# Single-domain antibody replacements against an S23 ribosomal protein

The target was the S23 ribosomal protein from the Microgenomates group, possibly a single domain of it, and the binder was a nanobody (VHH).

Target sequence: MALNKFSRASDKLANLYRAAFYLAKGSNKVGLEFLDKSGITFEGLKTDNQISRLFWAEKILDEYLKLKQNGKQK

Starting design: QVQLVESGGGLVQAGGSLRLSCAASGSISSDNAMGWYRQAPGKQRELVAAILPSGRLNYADSVKGRFTISRDNAKNTVYLQMNSLKPGDTAVYYCNLVMSDSSDYYEYWGQGTQVTVSS

Backbone model:
């Protein structure tokens, strides 16, 4: 992989997607680590139970889709 | 300001069916998830089923194919149809609602309804 396969904006976007994926799987620690790496914060985020993790995973995925659609990935 | 009222629990023989209802009242954002947890004596509370804001469904492996979660958005009511019940389904079932409203996050729990499955 010649270039770190993802640009910095692409890395942030990929980390946002991974955050949603792992939170939805119930891998709370891993999901939150990817969310931190994404640089995106969600006010009021709490992941203490599975429905809350699923709820926030959906909101994170919505943000991913919004940013991907707008082409703004920094 | 949101109240959850559960109903439909009770005693049933193995192989039977029950339908739980959870009616939410108050100021409820359309951006919400609702679902059911259960807790048997001496065990940790576990997720049974959830409906997400998108309508996506989530089930515990132990209930897939036997339980069906659904929602009536007009009534802000979630249902859990429980078929082919087993003694291992015996627990207190709790309704949960989480929602986001203007950057605030809210979480509400029902009081619980007992489900007892006799062999």
């Amino acid at each position: 992989m010649a270039l770190n396969k993802f640009s910095r904006a692409s890395d942030k976007l990929a980390n946002l997607y991974r955050a949603a994926f792992y939170l939805a799987k119930g891998s709370n620690k891993v999901g939150l680590e990817f969310l931190d790496k994404s640089g995106i914060t969600f006010e009021g985020l709490k992941t203490d139970n599975q429905i809350s993790r699923l709820f926030w995973a959906e909101k994170i995925l919505d943000e991913y889709l919004k940013l991907k659609q707008n082409g703004k990935q920094k | 300001q949101v109240q959850l009222v559960e109903s439909g629990g009770g005693l049933v023989q193995a192989g039977g069916s029950l339908r739980l209802s959870c009616a939410a009242s108050g100021s409820i954002s359309s951006d919400n998830a609702m679902g059911w947890y259960r807790q048997a004596p001496g065990k940790q509370r576990e997720l049974v089923a959830a409906i997400l804001p998108s309508g996506r469904l989530n089930y515990a492996d132990s209930v897939k194919g036997r339980f069906t979660i659904s929602r009536d958005n007009a009534k802000n009511t979630v249902y859990l149809q429980m078929n082919s019940l087993k003694p291992g389904d015996t627990a207190v079932y709790y309704c949960n609602l989480v929602m986001s409203d203007s950057s605030d996050y809210y979480e509400y729990w029902g009081q619980g309804t007992q489900v007892t499955v006799s062999s």

All structures and effects on binding were computed, not measured. Residues are numbered sequentially along each chain, not by an antibody scheme.

The starting nanobody sat on a target helix and the loop before it. Binder Y37, L47, A50, N96 and V98 surrounded target I51, while binder D31, A33, P53, V98 and S100 gathered around target F55. Binder L52 and N58 covered target L54, and binder Y105 lay against target G44, K46, S52 and W56. Hydrogen bonds joined binder Y37 and E107 to target N49, and binder S54 to target E58. Binder D31 formed a salt bridge with target K59.

Each step was made on the best design so far, called the template, and compared with it.

## 1. G35R

In the presence of G35R, predicted binding appeared greatly diminished. G35, in the binder's CDR1, had only grazed target I51, and the arginine variant could not be placed reliably. Glycine has no side chain, so it probably left room for the isoleucine that a long, charged residue took away.

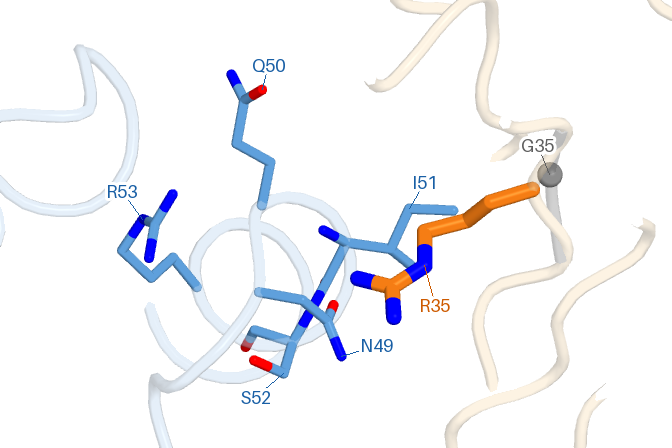
G35R laid onto the earlier pose near target N49 to R53, with the old side chain gray, the new one orange and target residues blue. Only one of the repeated predictions is pictured each time, with dashes for its possible hydrogen bonds; the description keeps to bonds found in a majority of the models.

## 2. S54H

With S54H included, the binder was expected to track the template closely. The CDR2 serine had hydrogen-bonded to target E58 through both backbone and side chain. The longer histidine instead lay against target D62 and hydrogen-bonded to it, apparently an even exchange of acidic partners. The template kept serine.

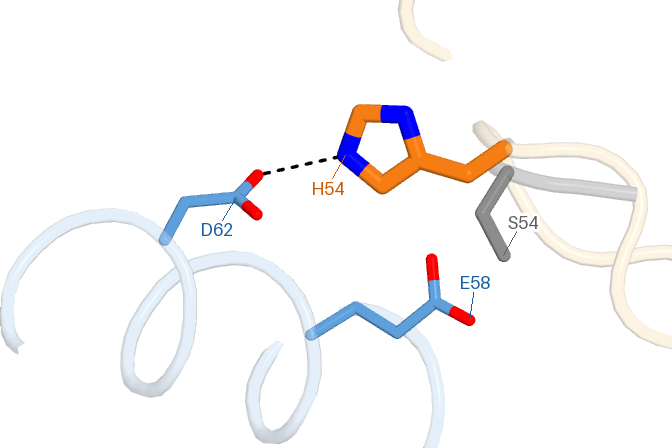
S54H with target E58 and D62.

## 3. G35K

The modelled interaction between the target and the G35K variant suffered badly. The glycine's light touch on target I51 gave way to a complex with no dependable arrangement. Lysine is slimmer than arginine, but it likewise would bring length and charge next to a hydrophobic side chain.

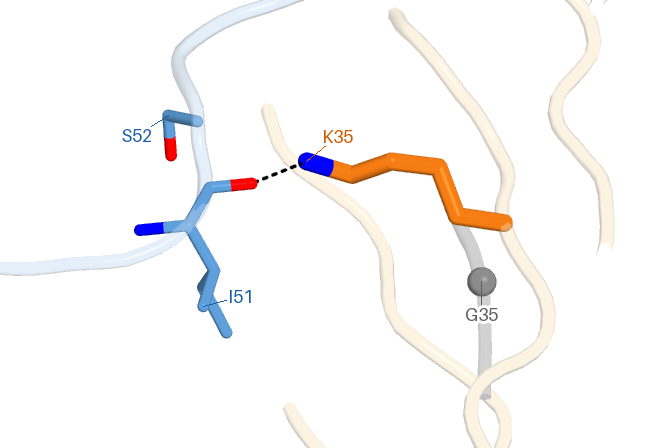
G35K with target I51 and S52.

## 4. L52D

In the presence of L52D, computed binding fell sharply. Binder L52, in CDR2, had rested against target L54 and E58, whereas the variant found no convincing position. Aspartate removed a hydrophobic surface and would put a negative charge beside the target glutamate, and either could have contributed.

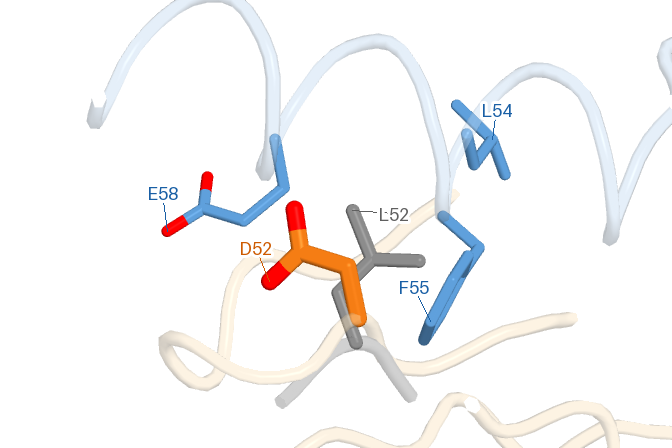
L52D with target L54, F55 and E58.

## 5. D104R

With D104R included, the binder was predicted to outbind the template. Neither aspartate nor arginine at this CDR3 position made a lasting contact with the target, so the contacts did not explain the gain. The charge reversal may have acted through longer-range electrostatics or loop shape. D104R was carried forward.

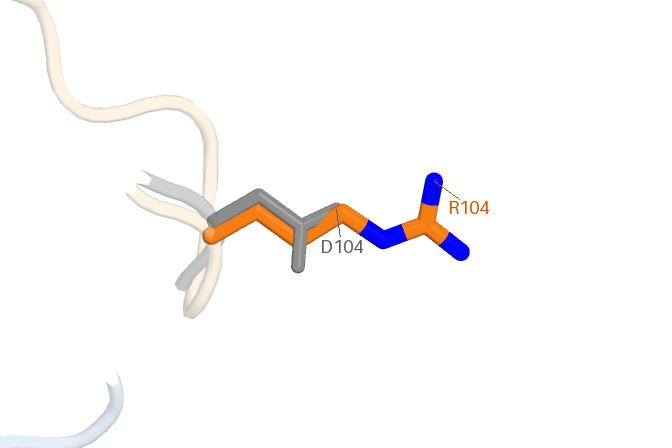
D104R, with no target residue close enough to be drawn.

## 6. L57T/V98P

The modelled interaction between the target and the L57T/V98P variant benefited. Binder position 57, in CDR2, had no persistent target contact before or after. In CDR3, V98 had leaned on target F55, while proline lay against target N49, I51 and S52. Binder N96 gained a hydrogen bond to target N49, and binder S100 left target F55 to touch target G44 and hydrogen-bond to its backbone. Binder S103 and Y105 lost contact with target E43 and W56, respectively.

Proline restricts the backbone and may have settled CDR3 in a useful shape, but neither replacement was tried alone. Both entered the template.

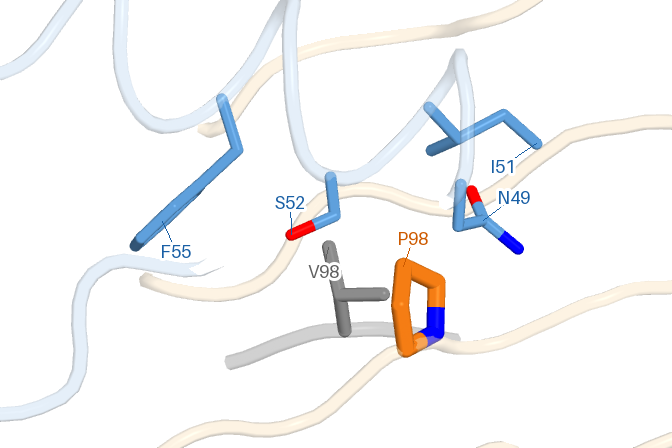
V98P with target N49, I51, S52 and F55.

## 7. G35E

In the presence of G35E, predicted binding appeared much weaker. The nanobody adopted a different pose, in which position 35 no longer brushed target I51. The glutamate instead made a hydrogen bond to target Y64 and a salt bridge with target K68. Since both signs of charge had now fared poorly, crowding or burial of any charge seemed the likely problem.

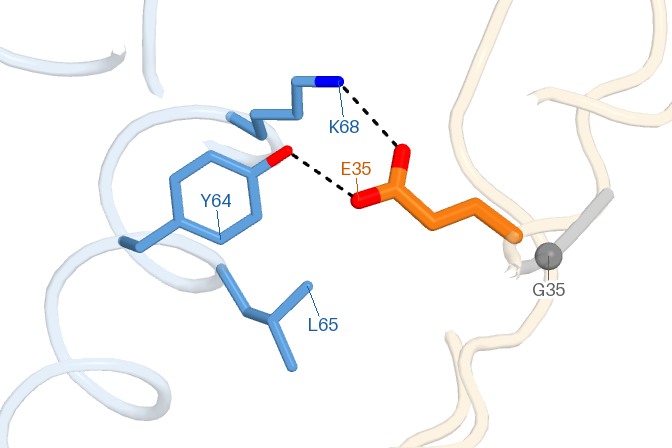
G35E with target Y64, L65 and K68, the old binder laid onto the new pose.

## 8. S103G

With S103G included, the binder was expected to bind more strongly than the template. The CDR3 serine had held no stable contact, and glycine only skimmed target E43 and G44. Binder S100 lost its packing and hydrogen bond with target G44, and binder E107 its hydrogen bond to target N49. These changes did not account for the gain, though glycine may have allowed an easier turn in the loop. S103G joined the template.

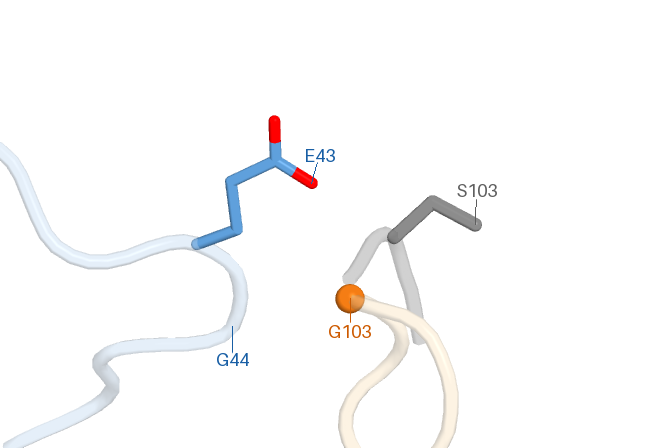
S103G with target E43 and G44.

## 9. S100A

The computed interaction between the target and the S100A variant was essentially unaffected. The CDR3 serine had lightly touched target E43, G44 and W56, and alanine settled against that tryptophan. A methyl group suits an aromatic face, but the contact brought no clear advantage, and serine stayed.

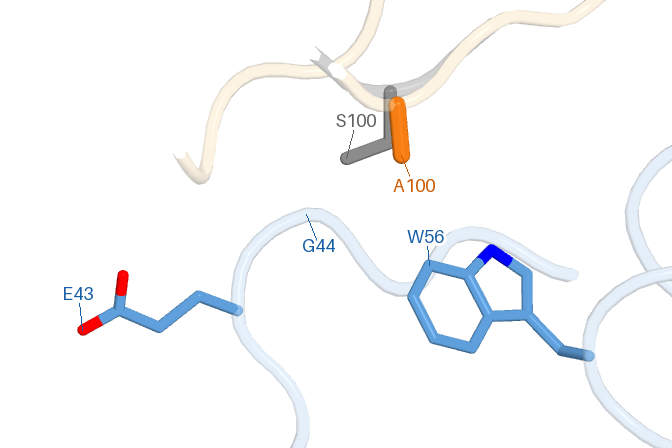
S100A with target E43, G44 and W56.

## 10. D31P

In the presence of D31P, predicted binding appeared about the same. This CDR1 position gave up its salt bridge with target K59, and the proline ring met target F55. Nonpolar contact may have made up for the ion pair, or the ion pair may have contributed little. The template kept aspartate.

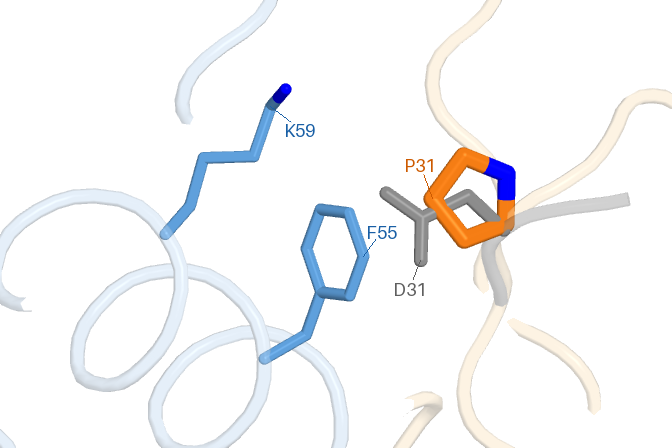
D31P with target F55 and K59.

## 11. D31W/A33W

With D31W/A33W included, the binder was predicted to underperform the template by a wide margin. In CDR1, D31 had paired with target K59 and A33 had rested on target F55. The variant bound in another pose, with W31 against target Y17, A20, F21, A24 and L61, and W33 against target Y64, L65 and K68. The large rings probably could not fit the original interface, although this step did not separate their effects.

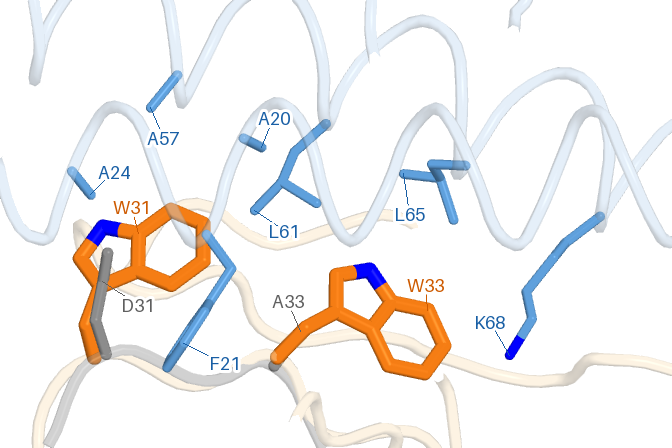
D31W/A33W with target A20, F21, A24, L61, L65 and K68, the old binder laid onto the new pose.

## 12. L52F

The modelled interaction between the target and the L52F variant suffered. Phenylalanine preserved the leucine's contact with target L54 but touched target F55 in place of E58. Nearby, binder S54 lost its backbone hydrogen bond to target E58. Hydrophobicity alone seemed insufficient, and the larger ring may have nudged CDR2 out of position.

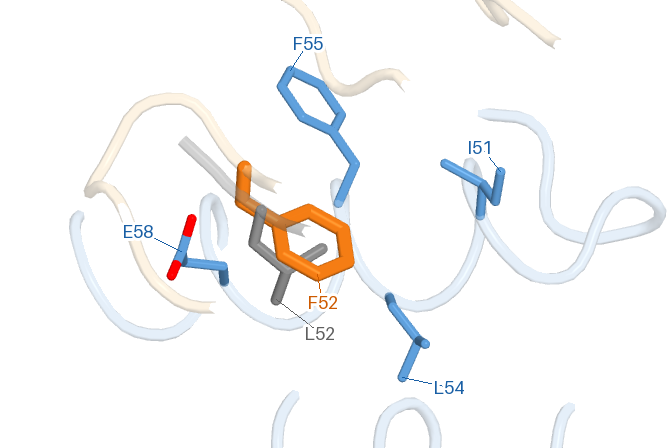
L52F with target I51, L54, F55 and E58.

## 13. P53S

In the presence of P53S, computed binding appeared greatly diminished. The CDR2 proline had lain against target F55, whereas serine merely grazed target E58. Binder D31 and S100 picked up contact with target F55, and binder Y37 with target N49. However, binder S54 lost its backbone hydrogen bond to target E58, and target N49 lost its hydrogen bond from binder N96 and its contact with binder P98. Proline probably supplied both a nonpolar face for the phenyl ring and a firm loop shape.

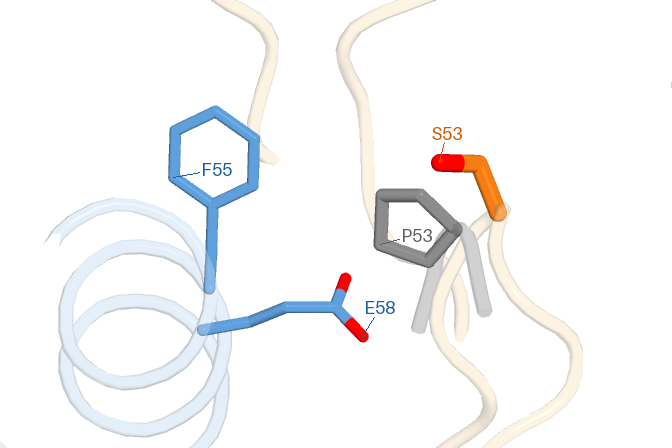
P53S with target F55 and E58.

## 14. A33R

With A33R included, the binder was expected to fall far short of the template. The alanine's methyl group had sat against target F55, and with arginine no trustworthy pose emerged. The space beside that ring was probably too tight for a long side chain, and poorly suited to a charge.

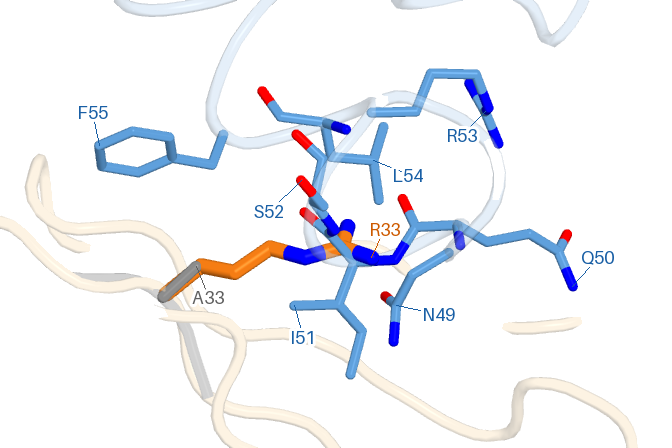
A33R laid onto the earlier pose, with target N49 to F55.

## 15. N58V

The predicted interaction between the target and the N58V variant suffered. Both asparagine and valine at this CDR2 position touched target L54, and the only contact lost was between binder E107 and target N49. Valine might seem a natural partner for leucine, and the local contacts did not explain why it did worse.

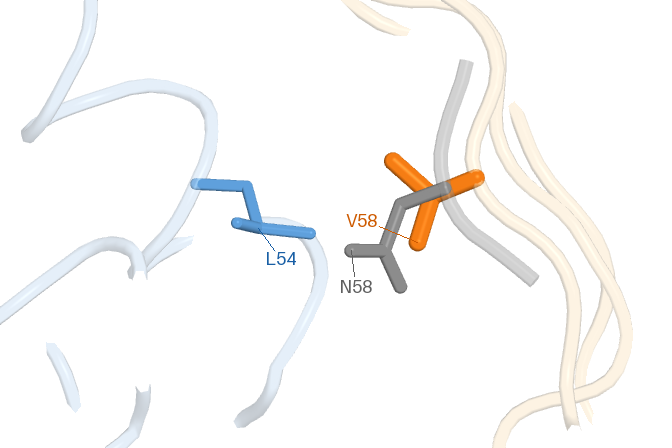
N58V with target L54.

## 16. S54R

In the presence of S54R, modelled binding appeared far weaker. Arginine kept the backbone hydrogen bond to target E58, replaced the serine's side-chain hydrogen bond with packing, and added a salt bridge with target D62. Binder D31 and S100 gained contact with target F55. Target N49 gained packing from binder Y37 but lost it from binder P98 and E107, along with the hydrogen bond from binder N96. Since histidine had been tolerated here, the still longer arginine may have shifted the nanobody at a cost across the interface.

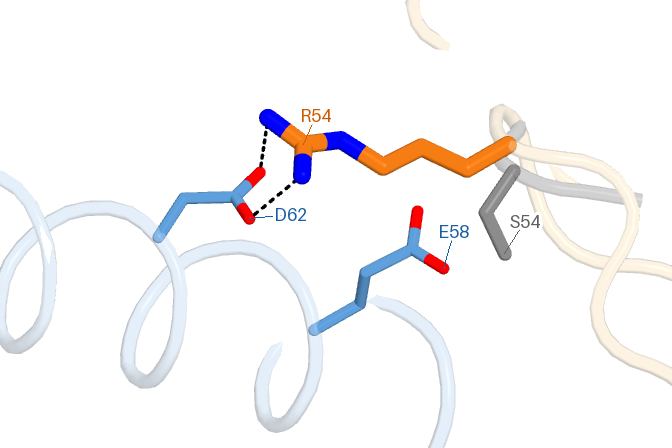
S54R with target E58 and D62.

## 17. L52V

With L52V included, the binder was predicted to underperform the template severely. Valine touched target L54 and E58 just as leucine had, and only the contact of binder E107 with target N49 disappeared, leaving the size of the drop unexplained. Together with aspartate and phenylalanine, the shorter, beta-branched valine suggested that this site needed leucine's particular reach and shape.

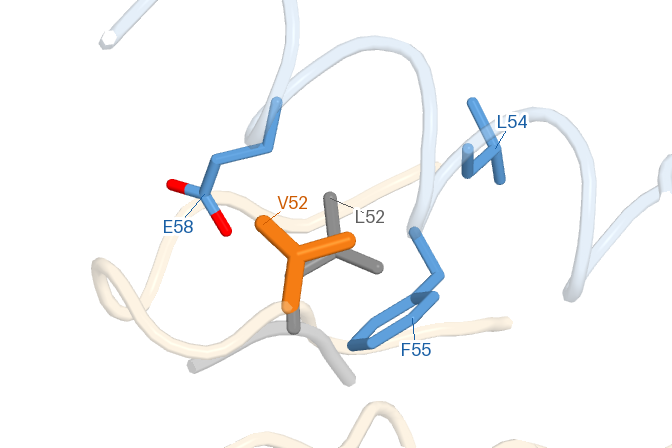
L52V with target L54, F55 and E58.

## 18. A33Y

The computed interaction between the target and the A33Y variant suffered heavily. Where alanine had fitted against target F55, tyrosine left the nanobody without a reliable placement. Aromatic rings can stack favorably when they have room, but as with arginine, bulk seemed to be the obstacle.

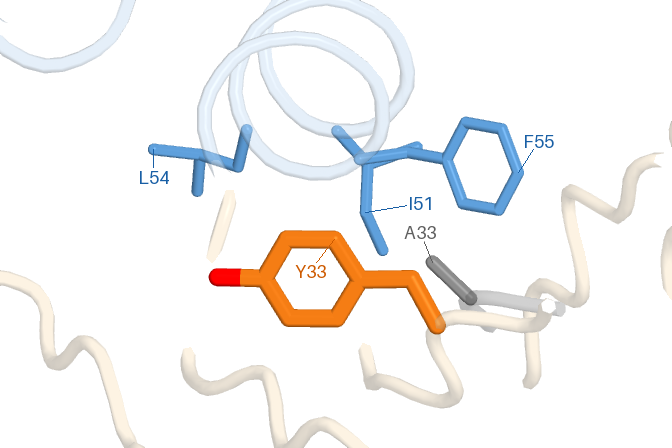
A33Y with target I51, L54 and F55.

## The resulting design

The best design was the template from step 8, carrying L57T/V98P/S103G/D104R.

Final sequence: QVQLVESGGGLVQAGGSLRLSCAASGSISSDNAMGWYRQAPGKQRELVAAILPSGRTNYADSVKGRFTISRDNAKNTVYLQMNSLKPGDTAVYYCNLPMSDSGRYYEYWGQGTQVTVSS

It was predicted to bind far better than the starting design, with a confidently modelled interface on the same helix and adjoining loop. That interface included a salt bridge between binder R56 and target E58, while binder Y105 and E107 rested on target K46 and N49, respectively.

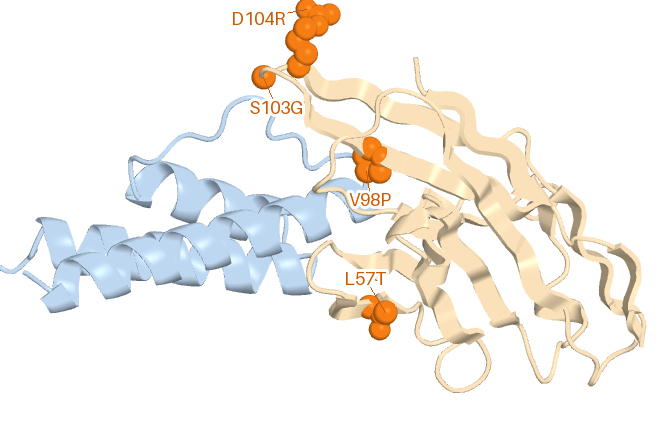
The whole final complex, with the target pale blue, the binder pale orange and side chains that differ from the start as orange spheres.

## What this target wants from a binder

The predictions favored a close fit around target I51, L54 and F55. Binder Y37, L47, A50, N96 and P98 enclosed the isoleucine, with glycine preferred at nearby position 35. The phenylalanine was best met by a small alanine at binder position 33 and a rigid proline at 53, and the target leucine by leucine at 52 and asparagine at 58.

Around this patch, the favored design offered hydrogen bonds from binder Y37 and N96 to target N49, and polar partners for target E58 in binder S54 and R56. Binder positions 31, 54 and 100 accepted proline, histidine and alanine, respectively, without gain. Every improving step involved CDR3: arginine at 104, glycine at 103, and proline at 98 together with threonine at 57 in CDR2.

The predictions argued against charged side chains at binder position 35, bulk at 33, aspartate, valine or phenylalanine at 52, serine at 53, arginine at 54 and valine at 58. They favored keeping the snug CDR1 and CDR2 contacts and adjusting CDR3 around them.